The target is a DUF7668 domain-containing protein from Alphaproteobacteria.

Target sequence: MTEVPVLKDADASHPVPTIWRSSLTHLVEMVAGMLPSEEPGPFAMDDLIRWRSNISRYGASIGGVPDESWETSVVQWMDGYWDVLVDLFSADGQRTDLVMSVQIFESESGYEFKVDSIHVP

Starting minibinder sequence: RNRLPLQEFVKERSRAALENPAYGQDSLTWLRKKAKEFVELKGDEEARRLAAELAAEYERRFGEPIPQ

Structure prediction before any mutation:
Amino acid sequence: MTEVPVLKDADASHPVPTIWRSSLTHLVEMVAGMLPSEEPGPFAMDDLIRWRSNISRYGASIGGVPDESWETSVVQWMDGYWDVLVDLFSADGQRTDLVMSVQIFESESGYEFKVDSIHVP
Amino acid sequence: RNRLPLQEFVKERSRAALENPAYGQDSLTWLRKKAKEFVELKGDEEARRLAAELAAEYERRFGEPIPQ
């Protein structure tokens, strides 16, 4: 297993750091409806409804985040936060055109994750 | 397949969105927001132009100003 570091490199995009992957997967699973006992988690209910509507209009059922997603998902340091795109896969394991866009901020205790949107970019 | 840098991805998808009316409200809003972020980060003049065009196209397609 290859560790991917957190980088503050404004000049390039990079693979998603390994330490963020479980948190990002959890957010995807929440939006996908895989964790109903935890809803709405960190989300405003209106955002969750809107993002699920976007997924429904696309015509796919989203599942978890397979390892293949990390081969194409990207992060970019923006001089104060990171922009992350997580490529989303259907429940049956097929690549979709949908992404989860997340902004990540440093905090006193670690990292804060703010989902920006889920859509076809 | 191959990973594009986010800056170039945003610009490529912005150009596509301007030509394809299937791109919806959330897509145009997100693209404009990310283009503006690269204006701030890099002074990217193409991203500046695309952000302006996306805002104008959003209003044309949906009849309301693009969200800030």

Every structure and binding outcome described here is a prediction from a computed model, not a measurement.

## Trial 1: L41V

The predicted consequence of L41V was much weaker binding. In the binder's second helix, L41 had packed against target M78 and D79, whereas valine reached only M78. Some contacts near the binder's N-terminus also disappeared. A shorter side chain, branched at its β-carbon, probably fitted this target loop less well.

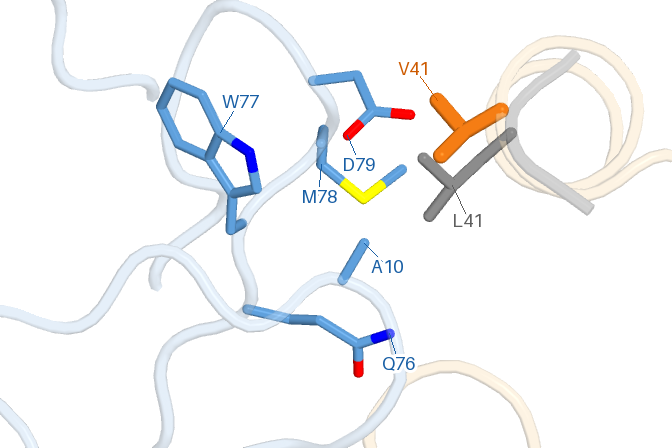
L41V near target M78 and D79, with the old side chain in gray, the new one in orange and target residues in blue. These views use one predicted model apiece and draw its polar contacts as dashes; the text goes by what most predictions agree on, which may be fewer bonds.

## Trial 2: K33R/K34F

Following K33R/K34F, both in the second helix, the complex showed severely impaired binding in the model. R33 preserved the salt bridge to target D116. F34 still lay against target D83 but could not replace lysine's salt bridges to D83 and D116. Losing a positive charge beside these acids is a plausible cause, although neither mutation was tested alone.

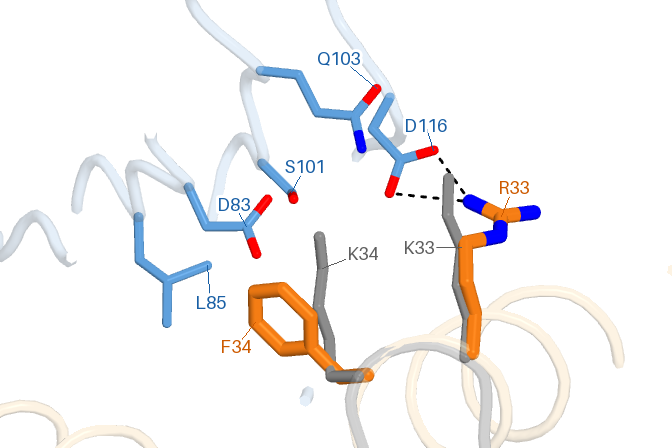
K33R/K34F with target D83, Q103 and D116.

## Trial 3: L4F/L41I

The L4F/L41I variant was predicted to perform far worse than the parent sequence. Position 4, in the binder's N-terminal loop, merely went from brushing target V74 to brushing S13. I41 kept the packing on target M78 and D79, while binder R3 lost contact with V74. These modest differences did not explain so large a drop.

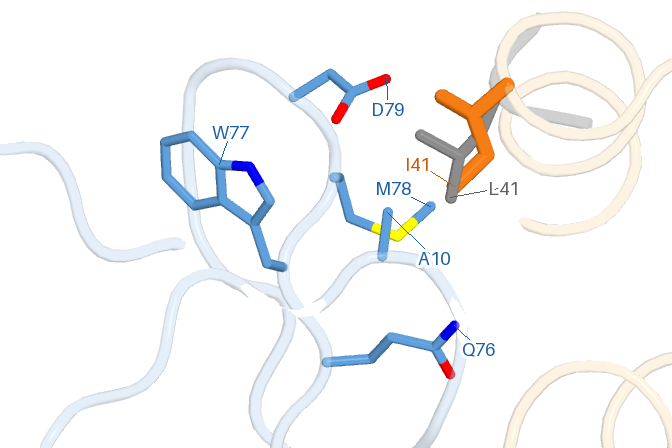
L41I beside target M78 and D79.

## Trial 4: L28F

With L28F, predicted binding improved, and this variant became the parent sequence. Neither side chain at this second-helix position touched the target consistently. Elsewhere, binder R3 gained packing on target E71, F9 gained packing on V99, and W30 formed a hydrogen bond to D116. Phenylalanine may have acted indirectly, by adjusting how the binder's helices sat.

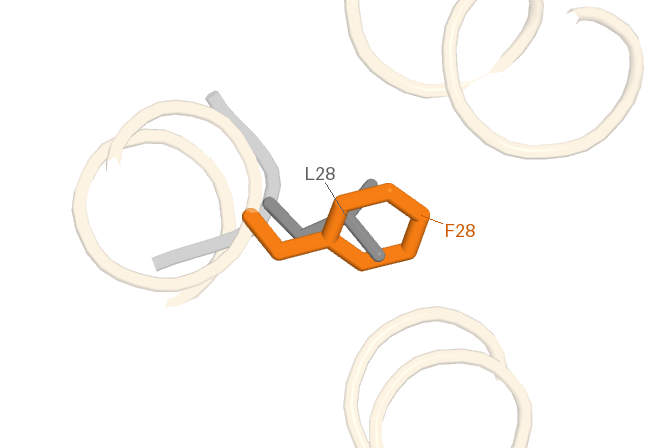
L28F, with no target residue close enough to be drawn.

## Trial 5: R13Y/K34N

After R13Y/K34N, modelled binding fell sharply. In the parent sequence, R13 of the first helix hydrogen-bonded to target H119 and the backbone of D97, while K34 formed salt bridges with target D83 and D116. The variant could not be placed reliably on the target, so its contacts were unknown. Removing either positive side chain could have been responsible.

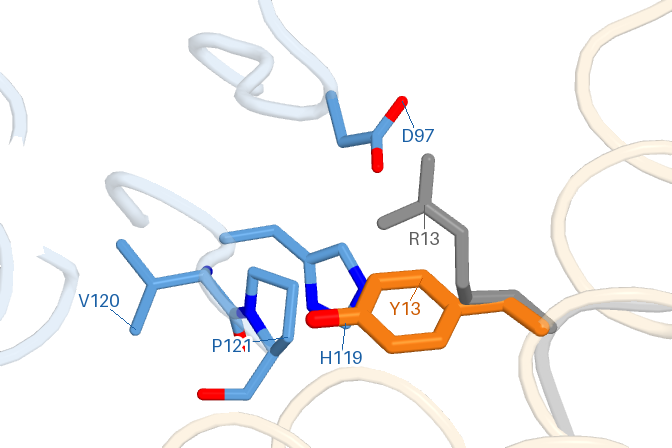
R13Y near target D97, H119 and P121, with the variant laid onto the earlier design's pose.

## Trial 6: K42L

K42L performed on par with the parent sequence in the prediction and was not kept. K42, in the second helix, had hydrogen-bonded to the backbone of target A10 and D11. Leucine only grazed these residues, though neighbouring binder L41 gained packing on A10. The lysine's bonds therefore seemed dispensable.

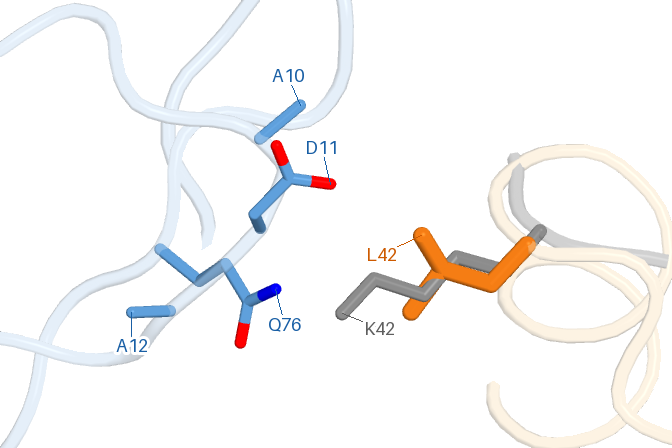
K42L near target A10, D11 and Q76.

## Trial 7: L4Q

For L4Q, predicted binding held steady, and the parent sequence stayed. Leucine and glutamine alike made only glancing contact with target V74. With so little of the side chain engaged, its polarity apparently mattered little.

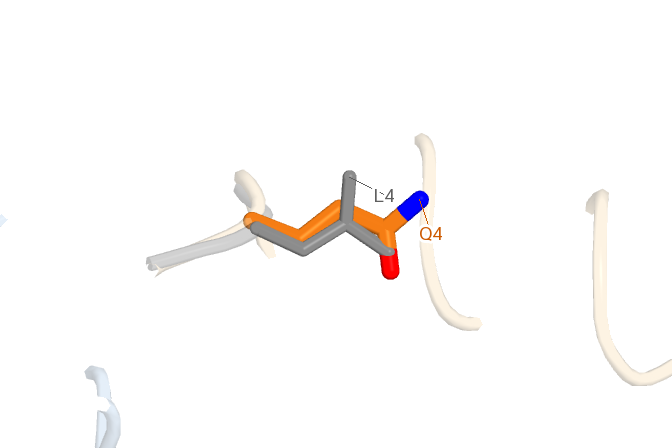
L4Q, with no target residue near enough to appear.

## Trial 8: L41T

Following L41T, the complex showed greatly impaired binding in the model. Threonine lost leucine's packing on target M78 and D79 and made no consistent contact of its own. New backbone hydrogen bonds from binder L4 and L6 did not compensate. Valine, isoleucine and threonine all branch at the β-carbon, which tends to disfavor helices, so shape may have mattered as well as reach. The isoleucine result, however, was confounded by L4F.

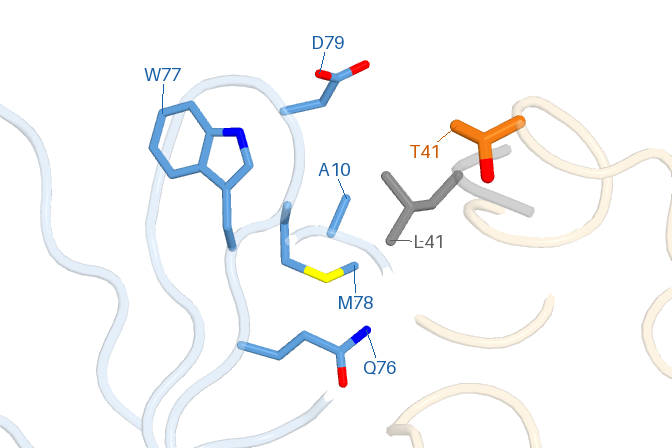
L41T beside target M78 and D79.

## Trial 9: N20D/L31K

The N20D/L31K variant was predicted to outperform the parent sequence and replaced it. Position 20, in the loop between the helices, had no steady target contact before or after. In the second helix, L31 had packed on target H119, whereas K31 hydrogen-bonded to the backbone of V120 and packed on P121. Lysine suits such a site because its hydrocarbon stem can lie against proline while its amine reaches a backbone oxygen.

The binder also shifted, gaining backbone hydrogen bonds from L4 to target S13 and from L6 to Q76. The contacts made L31K the more obvious candidate, but its contribution was never separated from that of N20D.

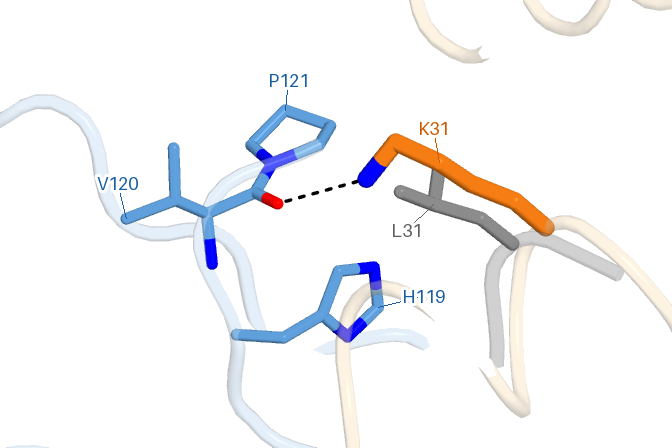
L31K with target H119, V120 and P121.

## Trial 10: D26E

D26E had little consequence for predicted binding and was not carried forward. In the second helix, D26 formed a salt bridge with target R50 and a hydrogen bond with N54. The longer glutamate kept these, added hydrogen bonds to target W51 and S117, and packed on S117 and H119. A richer set of contacts thus did not guarantee a better design.

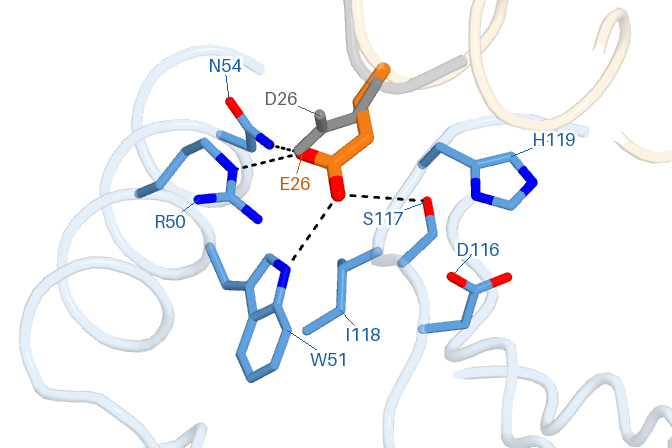
D26E among target R50, W51, N54, S117 and H119.

## Trial 11: R3Y

After R3Y, modelled binding was essentially unchanged, so arginine stayed. From the binder's N-terminal loop, R3 had hydrogen-bonded to the backbone of target E71 and T72 and packed on T72 and V74. Tyrosine instead lay against target S13, P15 and V74. Aromatic packing may have offset the lost hydrogen bonds.

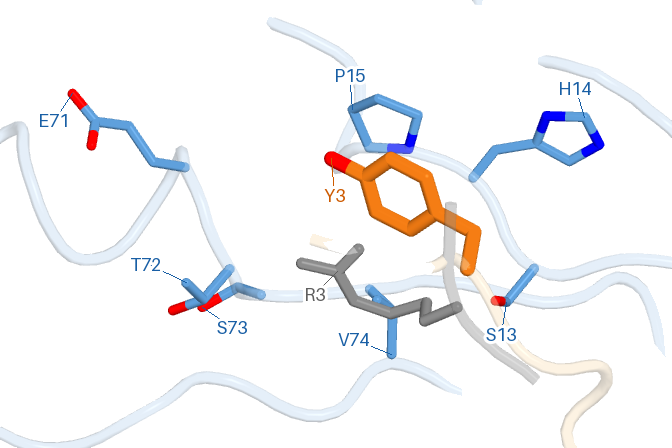
R3Y near target S13, P15, E71, T72 and V74.

## Trial 12: R1G

R1G was predicted to match the parent sequence and was not adopted. The binder's first residue made no lasting target contact as either arginine or glycine, consistent with a loose chain end.

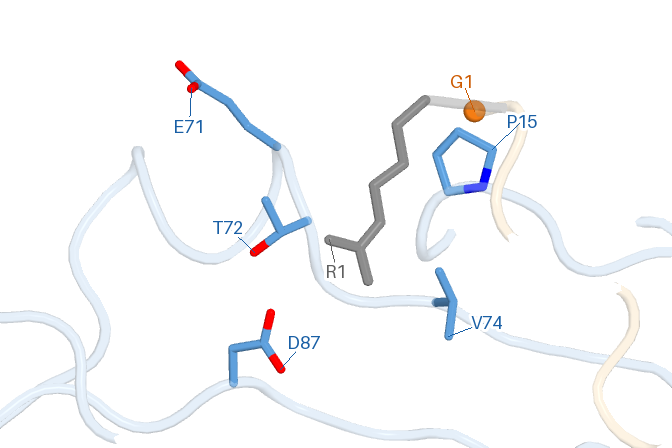
R1G with target P15, E71, T72, V74 and D87.

## Trial 13: R13L/K34Y

With R13L/K34Y, predicted binding worsened greatly. Binder R13 had packed on target P121 and hydrogen-bonded to its backbone. K34 had a hydrogen bond to target Y81 and a salt bridge with D83. As in trial 5, no dependable binding arrangement emerged. Every variant that replaced K34 fared very poorly, suggesting a need for its charge, but each also carried another mutation.

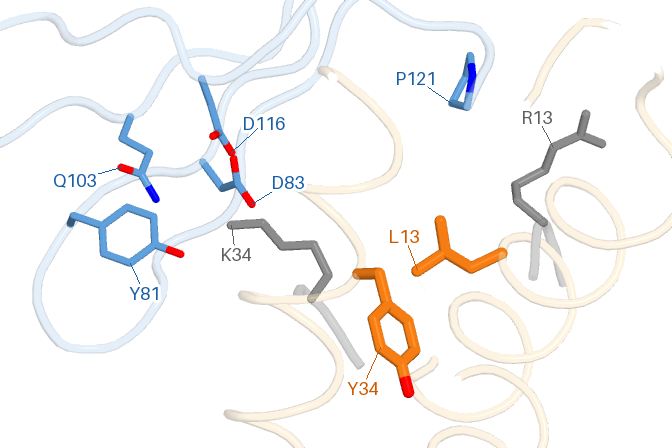
R13L/K34Y near target Y81, D83 and P121, with the variant laid onto the earlier design's pose.

## Trial 14: Y23L

Following Y23L, the model showed about the same binding, and the parent sequence remained. From the binder's connecting loop, leucine packed on target V120 as tyrosine had. A nonpolar surface seemed sufficient here, without the ring or hydroxyl.

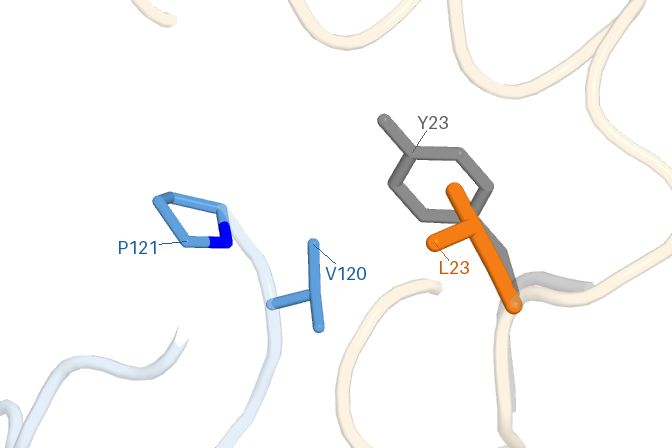
Y23L beside target V120 and P121.

## Trial 15: R3I/L41W

R3I/L41W was predicted to perform worse than the parent sequence. I3 gave up arginine's contacts with target E71, T72 and V74 and only skimmed S13. W41 retained packing on target M78 and D79, added packing on A10 and hydrogen-bonded to D79, but binder K42 lost its bond to A10. The decline could have come from the loosened N-terminal loop, the bulky tryptophan or both.

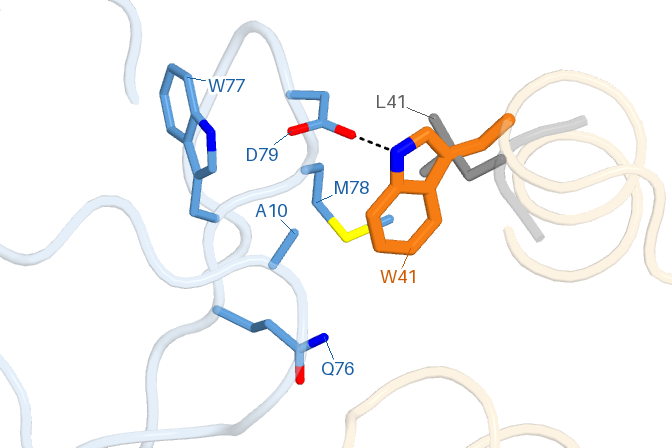
L41W with target A10, M78 and D79.

## Trial 16: D26A/I66L

For D26A/I66L, predicted binding held, and neither mutation was kept. Alanine gave up the salt bridge to target R50 and the hydrogen bond to N54. Position 66, in the binder's C-terminal loop, had no consistent target contact either way. Together with D26E, this suggested that position 26 contributed little overall, perhaps because water competes for its polar partners.

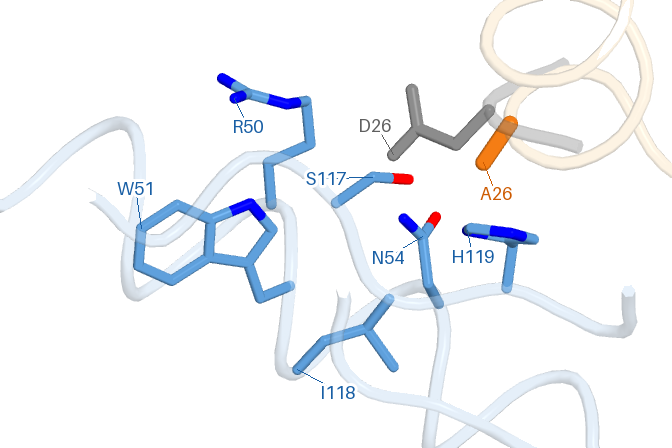
D26A near target R50, N54, S117 and H119.

## Trial 17: F9Q/F38Y

After F9Q/F38Y, the complex showed much poorer binding in the model. In the first helix, F9 had packed on target L85 and P121, whereas glutamine only brushed S13. In the second helix, Y38 kept phenylalanine's packing on target M78. Lost hydrophobic contact at position 9 was the likelier cause, though the added hydroxyl at position 38 could not be excluded.

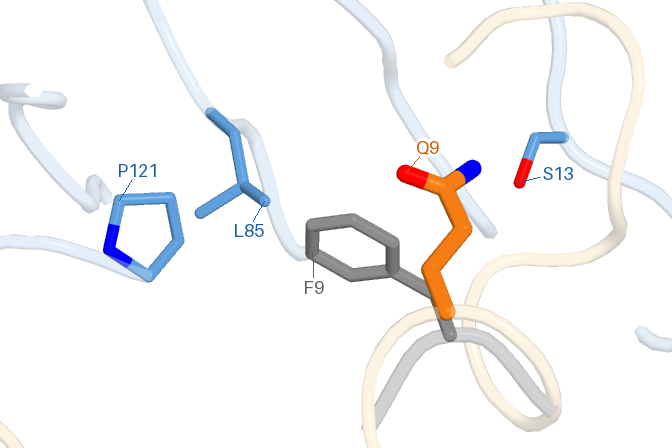
F9Q with target S13, L85 and P121.

## The best design

The best design came from trial 9 and carried N20D/L28F/L31K. It was predicted to bind far better than the starting design, with a confidently modelled interface.

Final sequence: RNRLPLQEFVKERSRAALEDPAYGQDSFTWKRKKAKEFVELKGDEEARRLAAELAAEYERRFGEPIPQ

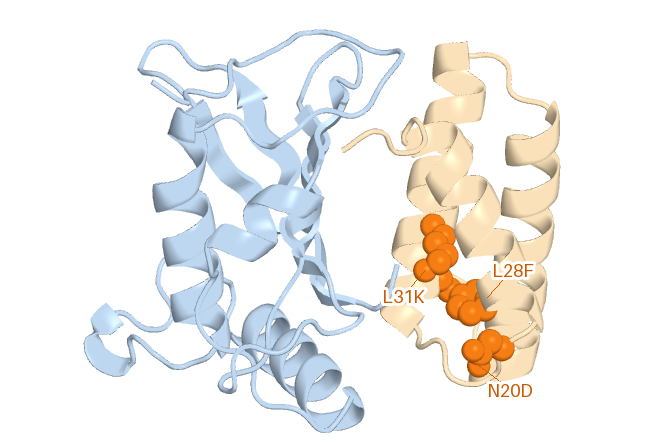
The whole final complex, with the target in pale blue, the binder in pale orange and side chains that differ from the start as orange spheres.

## What this target wants

The predictions favor hydrophobic packing on the target's strands and adjoining loops. Binder L41 against target M78 and D79 had the clearest support, followed by F9 against L85 and P121. Binder L6 on target Q76 and D83, W30 on L85, S101 and H119, and F38 on M78 also carried the interface, although their individual importance was not tested.

Around this packing, the predictions favor long, positive side chains: binder K34 at target D83, and R13 and K31 at the target's C-terminal V120 and P121. That evidence came from paired mutations. They also favor F28, despite its lack of steady target contact. Binder positions 1, 4, 23, 26 and 42 tolerated some substitutions without predicted gain, and position 3 accepted arginine or tyrosine.

The changes to avoid, on these predictions, are small β-branched residues at binder position 41 and, less certainly, a polar residue at position 9 or loss of the positive charges at positions 13 and 34.